The site on this target asks a binder to solve two problems at once. One part is greasy, with the target's Pro26, Met28, Val171, Leu174, Phe175 and Phe235 offering surface to bury. Around it stand the target's arginines 170, 173, 182 and 186, which want negative partners. An exposed strand also offers backbone hydrogen bonds. The target is a DUF3445 domain-containing protein from Alphaproteobacteria, and the binder is a minibinder of 73 residues.

Target sequence: MNDSRTPILQDKLPRGQADVAAARLPSMRPVVGQWLTFDGAYGAQMGERRRLLQSCEADVYAQTPDGLAAACGFVVAALDALPDGFVRTGDHVRCQDGHEVTIDWRAPLRSIGAVLQQDVCILERRGDEHVLSGAVLCFPASWTLAQKIGKPLIAIHDPVVDYDSAIATRVQRLFDGVQEGRPMWRANLLRYNEADLHQPRLENDPRPVGQPDAPYLRSERQTILRLPQPDAVAFVIHTTMVAADVP

Starting binder sequence: DDDDDDEFFLDYDEDDGKFYVKFFDDDEPEEITFDDLKAYVLVMRYLFGDDGYEVEEDDDGNYVYKDYDYYFR

Predicted structure:
Amino acid sequence: MNDSRTPILQDKLPRGQADVAAARLPSMRPVVGQWLTFDGAYGAQMGERRRLLQSCEADVYAQTPDGLAAACGFVVAALDALPDGFVRTGDHVRCQDGHEVTIDWRAPLRSIGAVLQQDVCILERRGDEHVLSGAVLCFPASWTLAQKIGKPLIAIHDPVVDYDSAIATRVQRLFDGVQEGRPMWRANLLRYNEADLHQPRLENDPRPVGQPDAPYLRSERQTILRLPQPDAVAFVIHTTMVAADVP
Amino acid sequence: DDDDDDEFFLDYDEDDGKFYVKFFDDDEPEEITFDDLKAYVLVMRYLFGDDGYEVEEDDDGNYVYKDYDYYFR
């Protein structure tokens, strides 16, 4: 096996994304234009995503039975939002890199995960909480999918000593405020020692802190949108990895 | 108009010394306490990931949010 793999990198961060990630206090702003992003790393990233879906499916894809309708709703929305370069015929898509996918509506997120350059998590309201009901999550930063599926969103955080109902209420308020037709975005920016896009972590095995001189910058553009039928929130993540400039 | 560019935000207004939150579905910011601000920052970091270095353990064995402490030290 050849262990010398070329890193999968973009040439640069999207315009303005570093500034959003550097804000003193958190904010989210409306998406202008397309909520799905496709860039020059599409072919290479999709090669890795499809490899993971074929060889590591249980690590990157999960679906609760009662979440299937929302996952289908997301796929309908995603197919309608595909830009030029994708050719759709019914449930069949020819992707920008020539790869062809037929949507299997019994596994909609697994199917669309072979098309989109994004990770997708579907969150559904269950009583006073939002629950992760389905995901295709190939490039996680700190998540292990098998530990998270079917759980309230608040339970997927790192342990917090003094968690209380006021925190839970604030989480619920934020997600309840997401409006149909108004996708919202923000971004993070972190230094990484390694360029691997698939870096899952167990809850007891936290991610190592990247050194100030680490050679890569990893940025997630994080988009949330409300799905109308059934009512759900989609959490959509576009990962950008660039070589860090060293003065 | 691309509408409200700051649809959700947390803010500290230096002129009046007060903290605010604005939600996606509200027209106006709402005044909040510093404790409320800290809680919203925690929520945003957990939902959307660390914007810098990860949570670290302090000398008393508690987890602290590195970037949050930087802003408010």
């Amino acid at each position: 096996m050849n262990d010398s793999r070329t890193p999968i990198l973009q040439d640069k961060l999207p315009r303005g994304q570093a500034d959003v990630a550097a804000a003193r206090l958190p904010s989210m702003r409306p998406v202008v234009g397309q909520w799905l992003t496709f860039d020059g790393a599409y072919g290479a990233q999709m090669g890795e995503r499809r490899r993971l879906l074929q060889s590591c499916e249980a690590d990157v894809y999960a679906q609760t039975p009662d979440g299937l309708a929302a996952a289908c709703g997301f796929v309908v929305a995603a197919l309608d939002a595909l830009p030029d370069g994708f050719v759709r015929t019914g449930d069949h898509v020819r992707c920008q890199d020539g790869h062809e996918v037929t949507i299997d509506w019994r596994a909609p997120l697994r199917s669309i995960g072979a098309v989109l350059q994004q990770d997708v998590c579907i969150l559904e309201r269950r009583g006073d909480e939002h629950v992760l009901s389905g995901a295709v999550l190939c490039f996680p930063a700190s998540w292990t999918l098998a530990q998270k599926i079917g759980k309230p969103l608040i339970a997927i955080h790192d342990p917090v000593v003094d968690y209380d109902s006021a925190i839970a209420t604030r989480v619920q308020r934020l997600f309840d405020g997401v409006q149909e037709g108004r996708p919202m975005w923000r971004a993070n920016l972190l230094r990484y020692n390694e360029a691997d896009l698939h870096q899952p972590r167990l809850e007891n095995d936290p991610r190592p802190v990247g050194q100030p001189d680490a050679p890569y910058l990893r940025s997630e553009r994080q988009t949330i949108l409300r799905l109308p039928q059934p009512d759900a929130v989609a959490f959509v993540i576009h990962t950008t990895m660039v070589a860090a400039d060293v003065p | 108009d691309d509408d409200d560019d700051d649809e959700f935000f947390l803010d500290y207004d230096e002129d009046d010394g007060k903290f605010y939150v604005k939600f996606f579905d509200d027209d106006e910011p709402e005044e909040i306490t510093f404790d409320d601000l800290k809680a919203y920052v925690l929520v945003m970091r957990y939902l959307f990931g660390d914007d810098g270095y990860e949570v670290e353990e302090d000398d008393d064995g508690n987890y602290v949010y590195k970037d949050y402490d930087y802003y408010f030290r």

Everything said here about structure or binding comes from computation; none of it has been measured.

The starting binder lays its first strand along the target's Pro26 and Met28, sets helix 1 over the greasy surface, and holds an acidic loop near the target's Arg173. Each trial swaps residues in the parent sequence, the best design so far.

## Trial 1: positions 40 and 46

The swaps are phenylalanine in place of Tyr40 and leucine in place of Tyr46, both on helix 1. Tyr40 lies against the target's Arg170, and Tyr46 against the target's His157 and Asp158.

The pair ranks about level with the parent sequence, which stays unchanged. Phe40 keeps Arg170, while Leu46 keeps His157 but loses Asp158. The hydroxyl of Tyr40 is probably not essential, though the binder also settles a little differently.

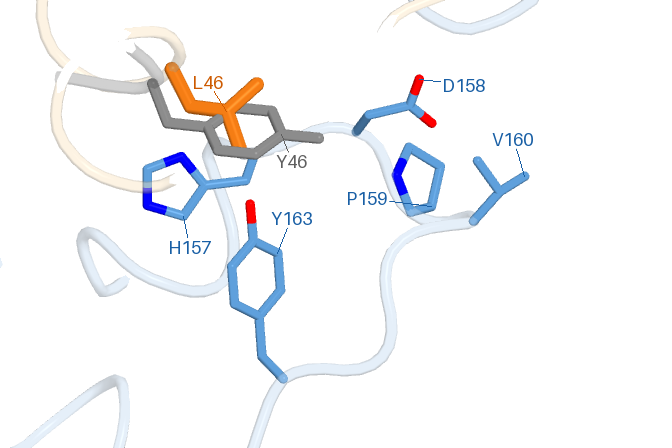
Leucine in place of Tyr46, old side chain gray and new one orange, with the target's His157, Asp158 and Tyr163 among the residues in blue. These views use one predicted model apiece and draw its polar contacts as dashes; the discussion ignores those that don't recur across predictions.

## Trial 2: positions 25 and 51

Methionine goes in place of Asp25 and glycine in place of Asp51, both in loops. Asp25 forms a salt bridge with the target's Arg173 and rests on the target's Gly177 and Gln179. Asp51 has no lasting contact.

The pair is predicted to bind worse, so neither swap is kept. Met25 finds no stable partner, and the binder's Phe24 loses the target's Met28, Leu174 and Ile224 as the pose moves. A likely reason is that uncharged methionine cannot pair with Arg173.

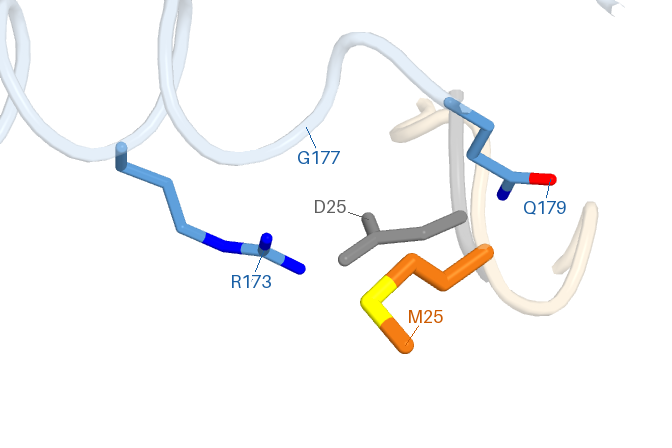
Methionine in place of Asp25, with the target's Arg173, Gly177 and Gln179 drawn.

## Trial 3: positions 44 and 51

Here phenylalanine stands in place of Met44 on helix 1, and glutamate in place of Asp51. Met44 covers the target's Pro26 and Met28; Asp51 is again without a steady contact.

Predicted affinity increases, and both swaps join the parent sequence. Phe44 keeps the old contacts and adds the target's Leu174 and Arg186, while Glu51 only grazes the target's Leu190. The larger aromatic side chain probably covers more of the greasy surface.

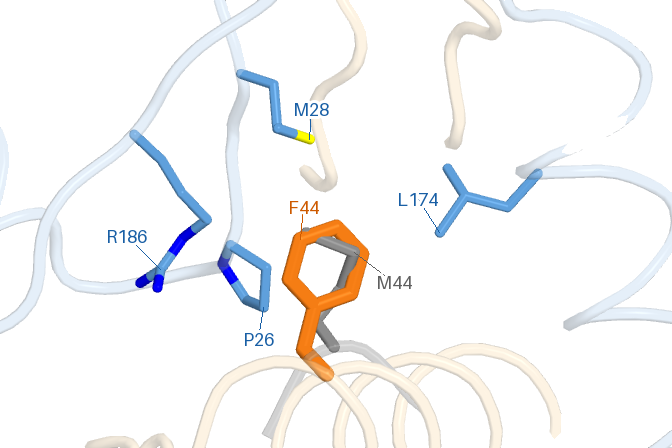
Phenylalanine in place of Met44, with the target's Pro26, Met28, Leu174 and Arg186 drawn.

## Trial 4: positions 23 and 47

Leucine replaces Phe23 in the loop, and phenylalanine goes in place of Leu47 on helix 1. Phe23 lies on the target's Arg173, and Leu47 touches the target's Leu153 and Phe175.

The calculation disfavors the pair, and the parent sequence stands. Leu23 hardly meets Arg173, and Phe47 keeps only Phe175. The pose also shifts, breaking the salt bridges from the binder's Asp25 and Asp26 to Arg173. That loss may explain the drop, but the two swaps cannot be separated.

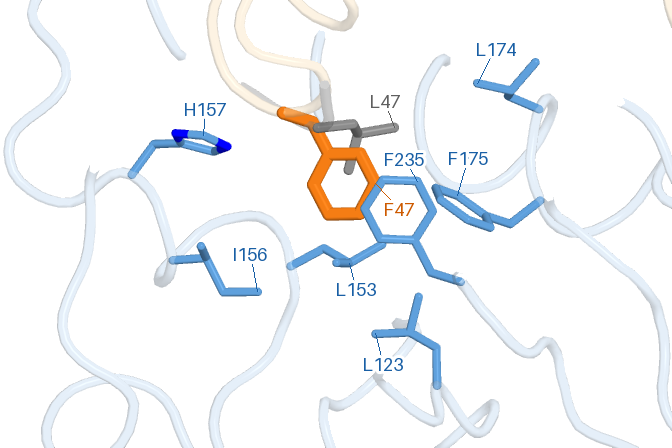
Phenylalanine in place of Leu47, with the target's Leu153, His157, Phe175 and Phe235 among the residues drawn.

## Trial 5: positions 3 and 62

Phenylalanine takes the place of Asp3 near the start of the chain, and glutamate the place of Asn62 on strand 4. Asp3 just reaches the target's Pro30; Asn62 has no steady contact.

This version ranks higher, and both swaps are carried forward. Yet neither new residue holds a steady contact with the target. Elsewhere, the binder's Asp50 now rests on the target's Asn188, and the side chain of Tyr53 hydrogen-bonds to the backbone of the target's Ala23. The contacts do not show why these swaps would cause that.

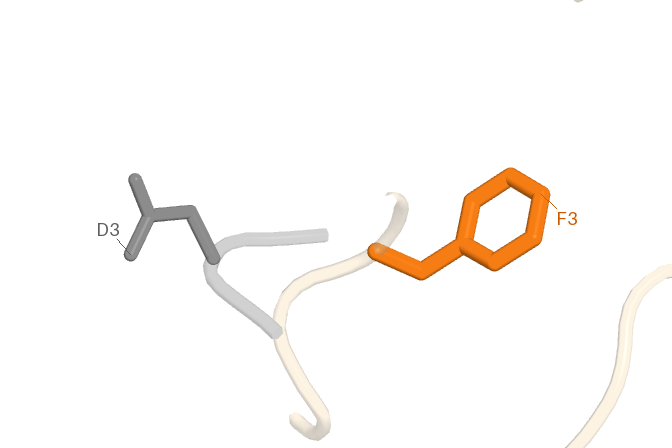
Phenylalanine in place of Asp3, the old binder laid onto the new pose, with no target residue close enough to be drawn.

## Trial 6: positions 24, 36, 39 and 47

Four swaps arrive together: proline in place of Phe24, glutamate in place of Asp36, aspartate in place of Ala39 and phenylalanine in place of Leu47. Phe24 covers several target residues, including Met28, Leu174 and Met184. Asp36 has a salt bridge with the target's Arg170, Ala39 touches that same arginine, and Leu47 meets the target's Leu153, Val171 and Phe175.

The set is predicted to bind better, and all four swaps enter the parent sequence. Pro24 touches less but gains a backbone hydrogen bond to the target's Arg182. Glu36 keeps its salt bridge, Asp39 adds another to Arg170, and Phe47 reaches the target's Leu145, Val160, Val161, Phe175 and Phe235. Added charge pairing and greasy contact plausibly help, but no single swap can take the credit.

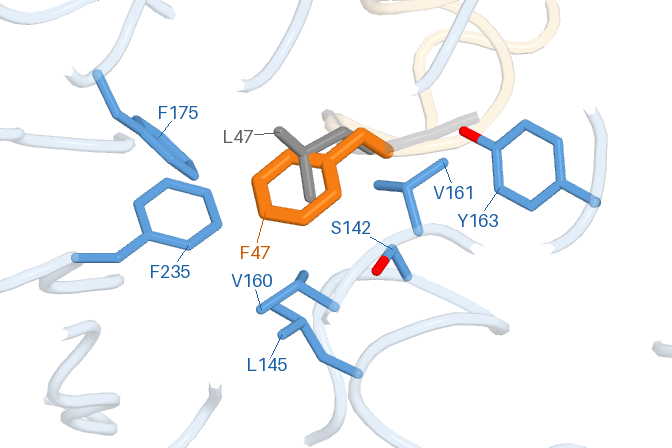
Phenylalanine in place of Leu47, with the target's Leu145, Val160, Val161, Phe175 and Phe235 among the residues drawn.

## Trial 7: positions 9 and 23

Valine goes in place of Phe9 on strand 1, and aspartate in place of Phe23. Phe9 sits on the target's Ser27; Phe23 covers the target's Arg173 and Leu174.

Predicted affinity decreases, and the parent sequence is kept. Val9 makes only faint contact with Pro26 and Ser27. Asp23 gains a salt bridge with Arg173, but the binder's Asp25 loses its own. The new charge may simply replace an old one while giving up aromatic cover.

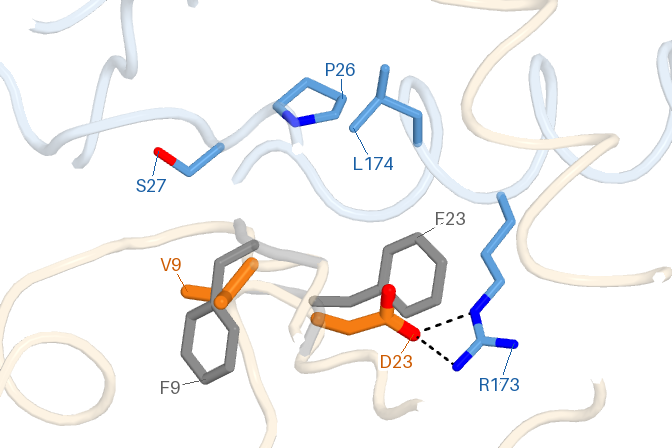
Aspartate in place of Phe23 and valine in place of Phe9, with the target's Pro26, Ser27, Arg173 and Leu174 drawn.

## Trial 8: positions 23, 26, 47 and 50

The swaps are tryptophan in place of Phe23, lysine in place of Asp26, valine in place of Phe47 and glutamate in place of Asp50. Phe23 covers the target's Arg173 and Leu174, and Asp26 has a salt bridge with Arg173. Phe47 fills the greasy patch from Leu145 to Phe235, and Asp50 pairs with the target's Arg186 and touches Asn188.

The set ranks far lower, and none of it is kept. Trp23 holds both old contacts and Glu50 keeps its salt bridge. Lys26, however, loses its pairing, and Val47 no longer reaches Leu145, Val160 or Val161. Lysine's positive charge beside Arg173 is a likely part of the problem.

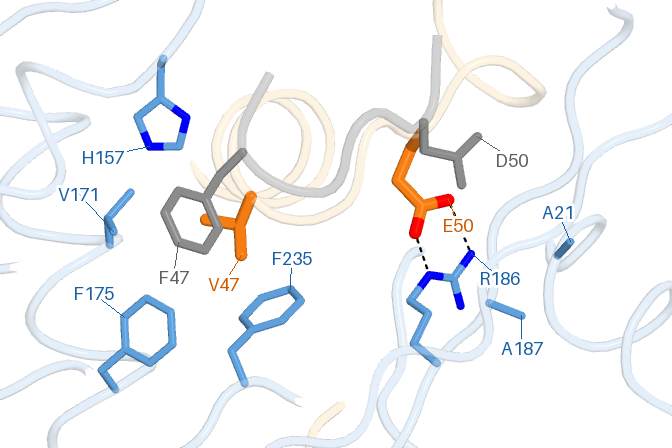
Valine in place of Phe47 and glutamate in place of Asp50, with the target's Val171, Phe175, Arg186 and Phe235 among the residues drawn.

## Trial 9: positions 10, 25, 47 and 51

Isoleucine goes in place of Leu10, proline in place of Asp25, tyrosine in place of Phe47 and glutamine in place of Glu51. Leu10 lies on the target's Pro26 and shares a backbone hydrogen bond with it. Asp25 pairs with the target's Arg173, Phe47 fills its greasy patch, and Glu51 touches the target's Leu190.

The calculation disfavors this set, so the parent sequence stays. Ile10 and Gln51 keep their contacts, but Pro25 has no charge for Arg173, and Tyr47 turns to the target's Leu153, His157 and Val171. Losing the charge at position 25 may contribute, within a pose that shifts overall.

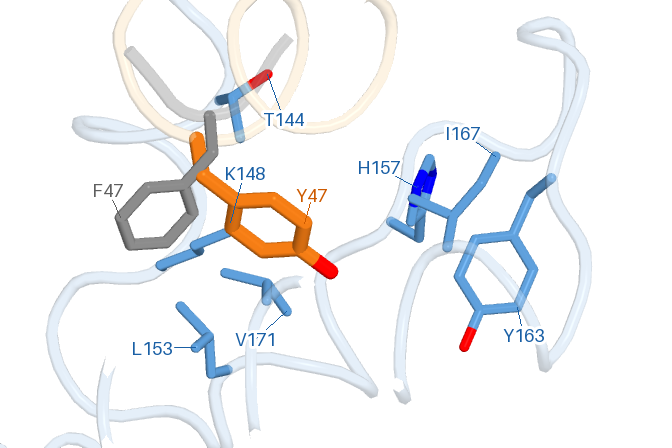
Tyrosine in place of Phe47, with the target's Leu153, His157, Tyr163 and Val171 among the residues drawn.

## Trial 10: positions 8 and 47

Leucine replaces Phe8 on strand 1, and tyrosine again goes in place of Phe47. Phe8 covers the target's Ser27, Met28 and Leu174 and shares a backbone hydrogen bond with Met28. Phe47 sits in the patch that includes the target's Phe175 and Phe235.

The pair is predicted to bind worse and is dropped. Leu8 keeps the backbone bond, but its side chain meets only the target's Met184. Tyr47 again leaves Phe175 and Phe235 for Leu153, His157 and Val171. Tyrosine's polar hydroxyl may suit the greasy patch poorly.

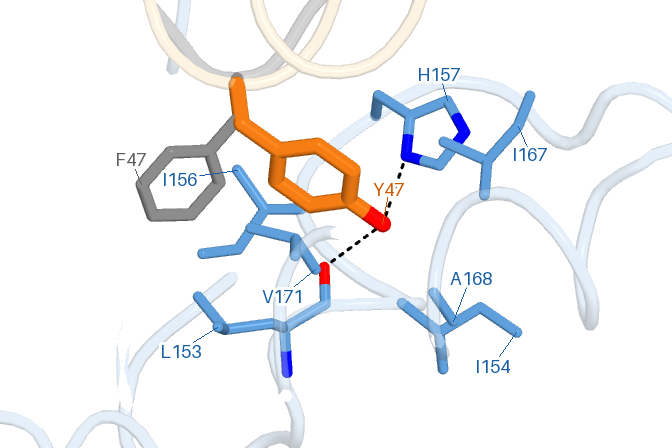
Tyrosine in place of Phe47, with the target's Leu153, His157, Ile167 and Val171 among the residues drawn.

## Trial 11: positions 9 and 50

Serine goes in place of both Phe9 and Asp50. Phe9 rests on the target's Ser27, while Asp50 has a salt bridge with the target's Arg186 and touches Asn188.

This version ranks lower, and the parent sequence is unchanged. Ser9 makes only slight contact with Pro26 and Ser27, and Ser50 keeps a hydrogen bond to Arg186 without the salt bridge. Serine is small and uncharged, which probably costs something at one or both positions.

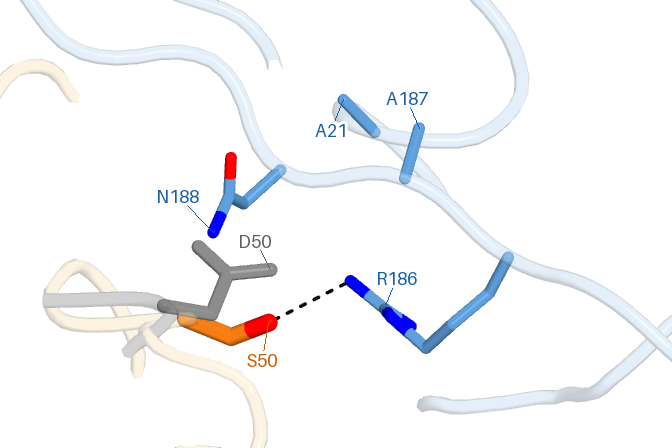
Serine in place of Asp50, with the target's Ala21, Arg186, Ala187 and Asn188 drawn.

## Trial 12: positions 6, 24, 39 and 46

Proline stands in place of Asp6, tyrosine in place of Pro24, alanine in place of Asp39 and phenylalanine in place of Tyr46. Asp6 touches the target's Met28 and Arg29. Pro24 touches Gly177 and Met184 and has its backbone bond to Arg182. Asp39 pairs with the target's Arg170, and Tyr46 lies on the target's Tyr163.

Predicted affinity decreases, and no swap is kept. Tyr24 actually gains contacts, including the target's Leu174 and Val178, so contact at that position does not explain the result. Ala39 loses the salt bridge, a plausible cost, and Phe46 is left with little to touch.

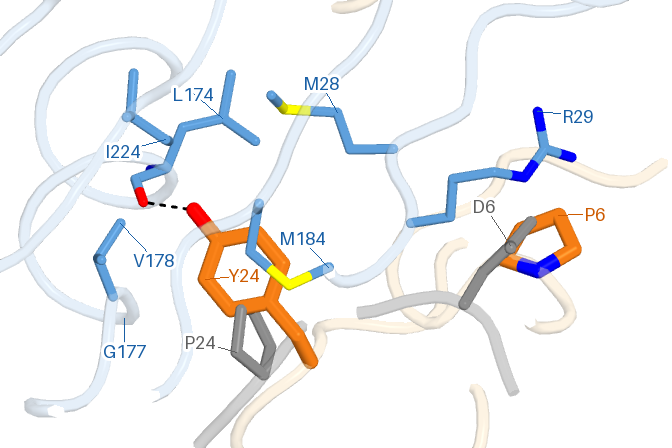
Tyrosine in place of Pro24 and proline in place of Asp6, with the target's Met28, Arg29, Leu174 and Met184 among the residues drawn.

## Trial 13: positions 3, 8, 10 and 23

Threonine goes in place of Phe3, isoleucine in place of Phe8, valine in place of Leu10 and tryptophan in place of Phe23. Phe3 has no steady contact. Phe8 covers the target's Ser27, Met28 and Leu174, Leu10 lies on Pro26, and Phe23 covers Arg173 and Leu174.

The set is disfavored by the calculation and is not carried forward. Val10 and Trp23 hold their places, but Ile8 scarcely meets Ser27 and Met28 and loses its backbone bond. Isoleucine, smaller than phenylalanine, probably covers this surface less well.

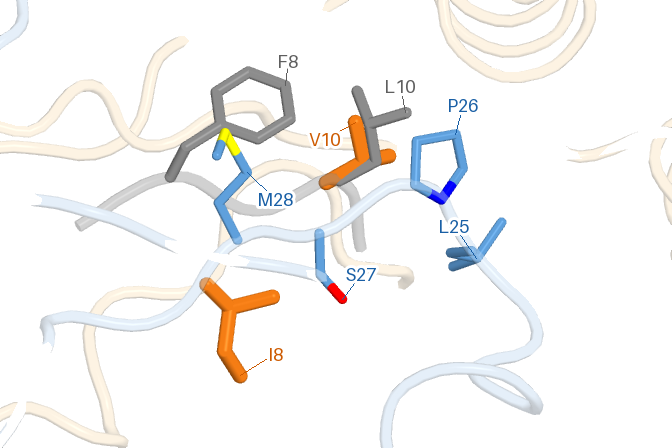
Isoleucine in place of Phe8 and valine in place of Leu10, the old binder laid onto the new pose, with the target's Leu25, Pro26, Ser27 and Met28 drawn.

## Trial 14: positions 37, 42, 47 and 48

Along helix 1, methionine goes in place of Leu37, isoleucine in place of Leu42, tyrosine in place of Phe47 and leucine in place of Phe48. Leu37 touches the target's Leu25, and Leu42 the target's Ile167. Phe47 fills its usual patch, and Phe48 covers a broad one that includes the target's Met28, Leu174, Ile224 and Phe235.

The set is predicted to bind far worse, leaving the parent sequence in place. Met37 loses its contact, Ile42 keeps its own, Tyr47 moves off Phe175 and Phe235, and Leu48 retains only Phe235 beneath its side chain. Less aromatic cover is a likely cause, shared among the swaps.

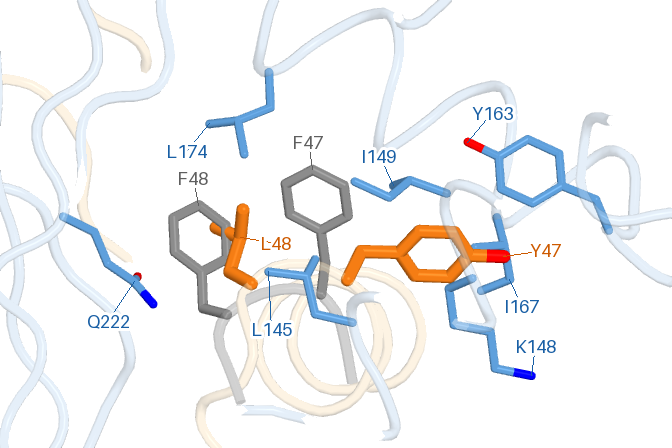
Leucine in place of Phe48 and tyrosine in place of Phe47, with the target's Leu145, Ile167, Leu174 and Gln222 among the residues drawn.

## Trial 15: positions 8, 26, 39 and 46

Tyrosine goes in place of Phe8, glutamate in place of Asp26, alanine in place of Asp39 and glutamate in place of Tyr46. Phe8 covers the target's Ser27, Met28 and Leu174. Asp26 pairs with the target's Arg173, Asp39 pairs with Arg170, and Tyr46 lies on Tyr163.

The set ranks far lower, and the parent sequence holds. Tyr8 gains a hydrogen bond to the target's Arg182, and Glu26 keeps its salt bridge. Ala39 loses its charge pairing, while Glu46 comes near the target's Asp158, where like charges probably repel.

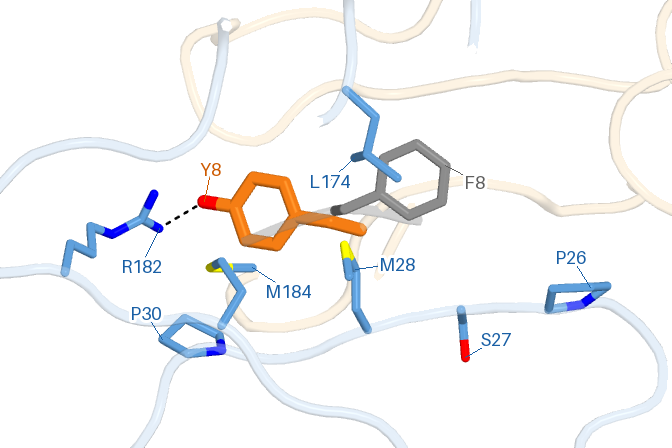
Tyrosine in place of Phe8, with the target's Met28, Pro30, Arg182 and Met184 among the residues drawn.

## Trial 16: positions 47 and 49

Leucine returns in place of Phe47, and lysine goes in place of Gly49 in the loop after helix 1. Phe47 covers the patch from Leu145 to Phe235; Gly49 has a backbone hydrogen bond to the target's Asn188.

The pair is predicted to bind worse and is set aside. Leu47 keeps only Phe175. Lys49 retains the backbone bond and touches the target's Ala141, but the binder's Asp50 loses its contacts with Arg186 and Asn188. Leucine's smaller side chain probably fills the patch less fully.

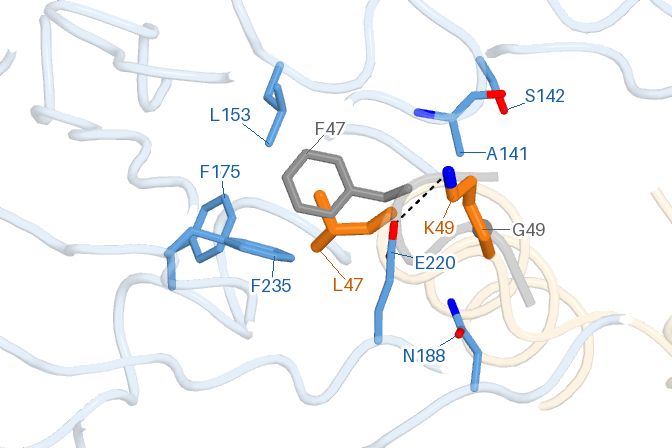
Leucine in place of Phe47 and lysine in place of Gly49, with the target's Ala141, Phe175, Asn188 and Phe235 among the residues drawn.

## Trial 17: positions 10 and 25

Tyrosine replaces Leu10, and asparagine goes in place of Asp25. Leu10 lies on the target's Pro26 with a shared backbone bond, and Asp25 has its salt bridge with the target's Arg173.

Predicted affinity decreases sharply, and neither swap is kept. Tyr10 preserves both contacts with Pro26, while Asn25 touches only the target's Gln179. Asparagine is neutral, so the lost pairing with Arg173 is a likely contributor.

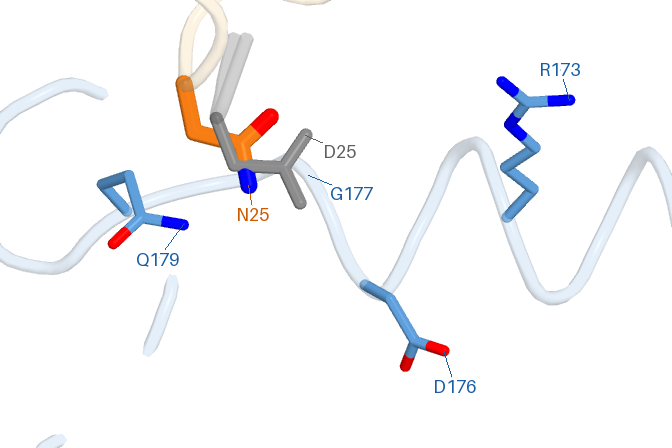
Asparagine in place of Asp25, with the target's Arg173, Asp176, Gly177 and Gln179 drawn.

## The final design

The best design overall is the parent sequence set in Trial 6. It carries Phe3, Pro24, Glu36, Asp39, Phe44, Phe47, Glu51 and Glu62, and is predicted to bind far better than the starting binder.

Final binder sequence: DDFDDDEFFLDYDEDDGKFYVKFPDDDEPEEITFDELKDYVLVFRYFFGDEGYEVEEDDDGEYVYKDYDYYFR

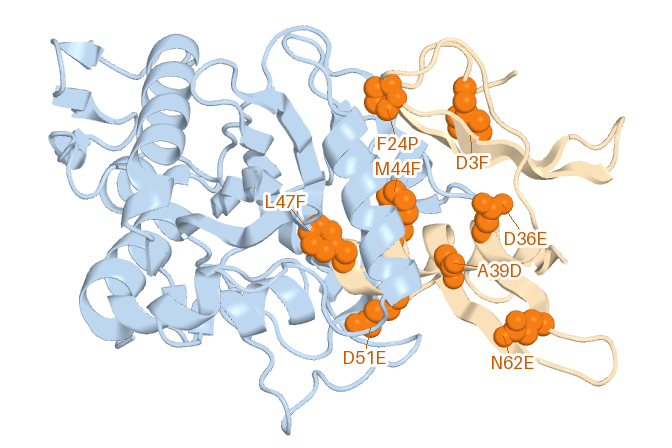
The whole final complex, target pale blue and binder pale orange, with the side chains that differ from the start shown as orange spheres.

## What this target wants

The predictions favor large aromatic side chains over the greasy surface. Phe44, Phe47 and Phe48 on helix 1 and Phe8 on strand 1 carry much of it. Every replacement tried at positions 8, 47 and 48 of the final design falls in a losing set, including tyrosine at 8 and 47. Phenylalanine at 47 also lost in an earlier background, so its value seems to depend on its neighbors.

Around that core, the predictions favor acids facing the target's arginines: Asp25 and Asp26 toward Arg173, Glu36 and Asp39 toward Arg170, Glu7 toward Arg182, and Asp50 toward Arg186. Neutral residues at 25 lose each time, always alongside other swaps. Lysine at 26 is best avoided, as is glutamate at 46, near the target's Asp158.

Strand 1 needs its backbone pairing with Pro26 and Met28, with Leu10 and Phe9 left as they are. Phe23 also looks worth keeping, although tryptophan there holds the same contacts. Pro24 and Phe3 belong to winning sets for reasons the contacts leave unclear. Because most swaps were tried in company, these are leanings rather than rules.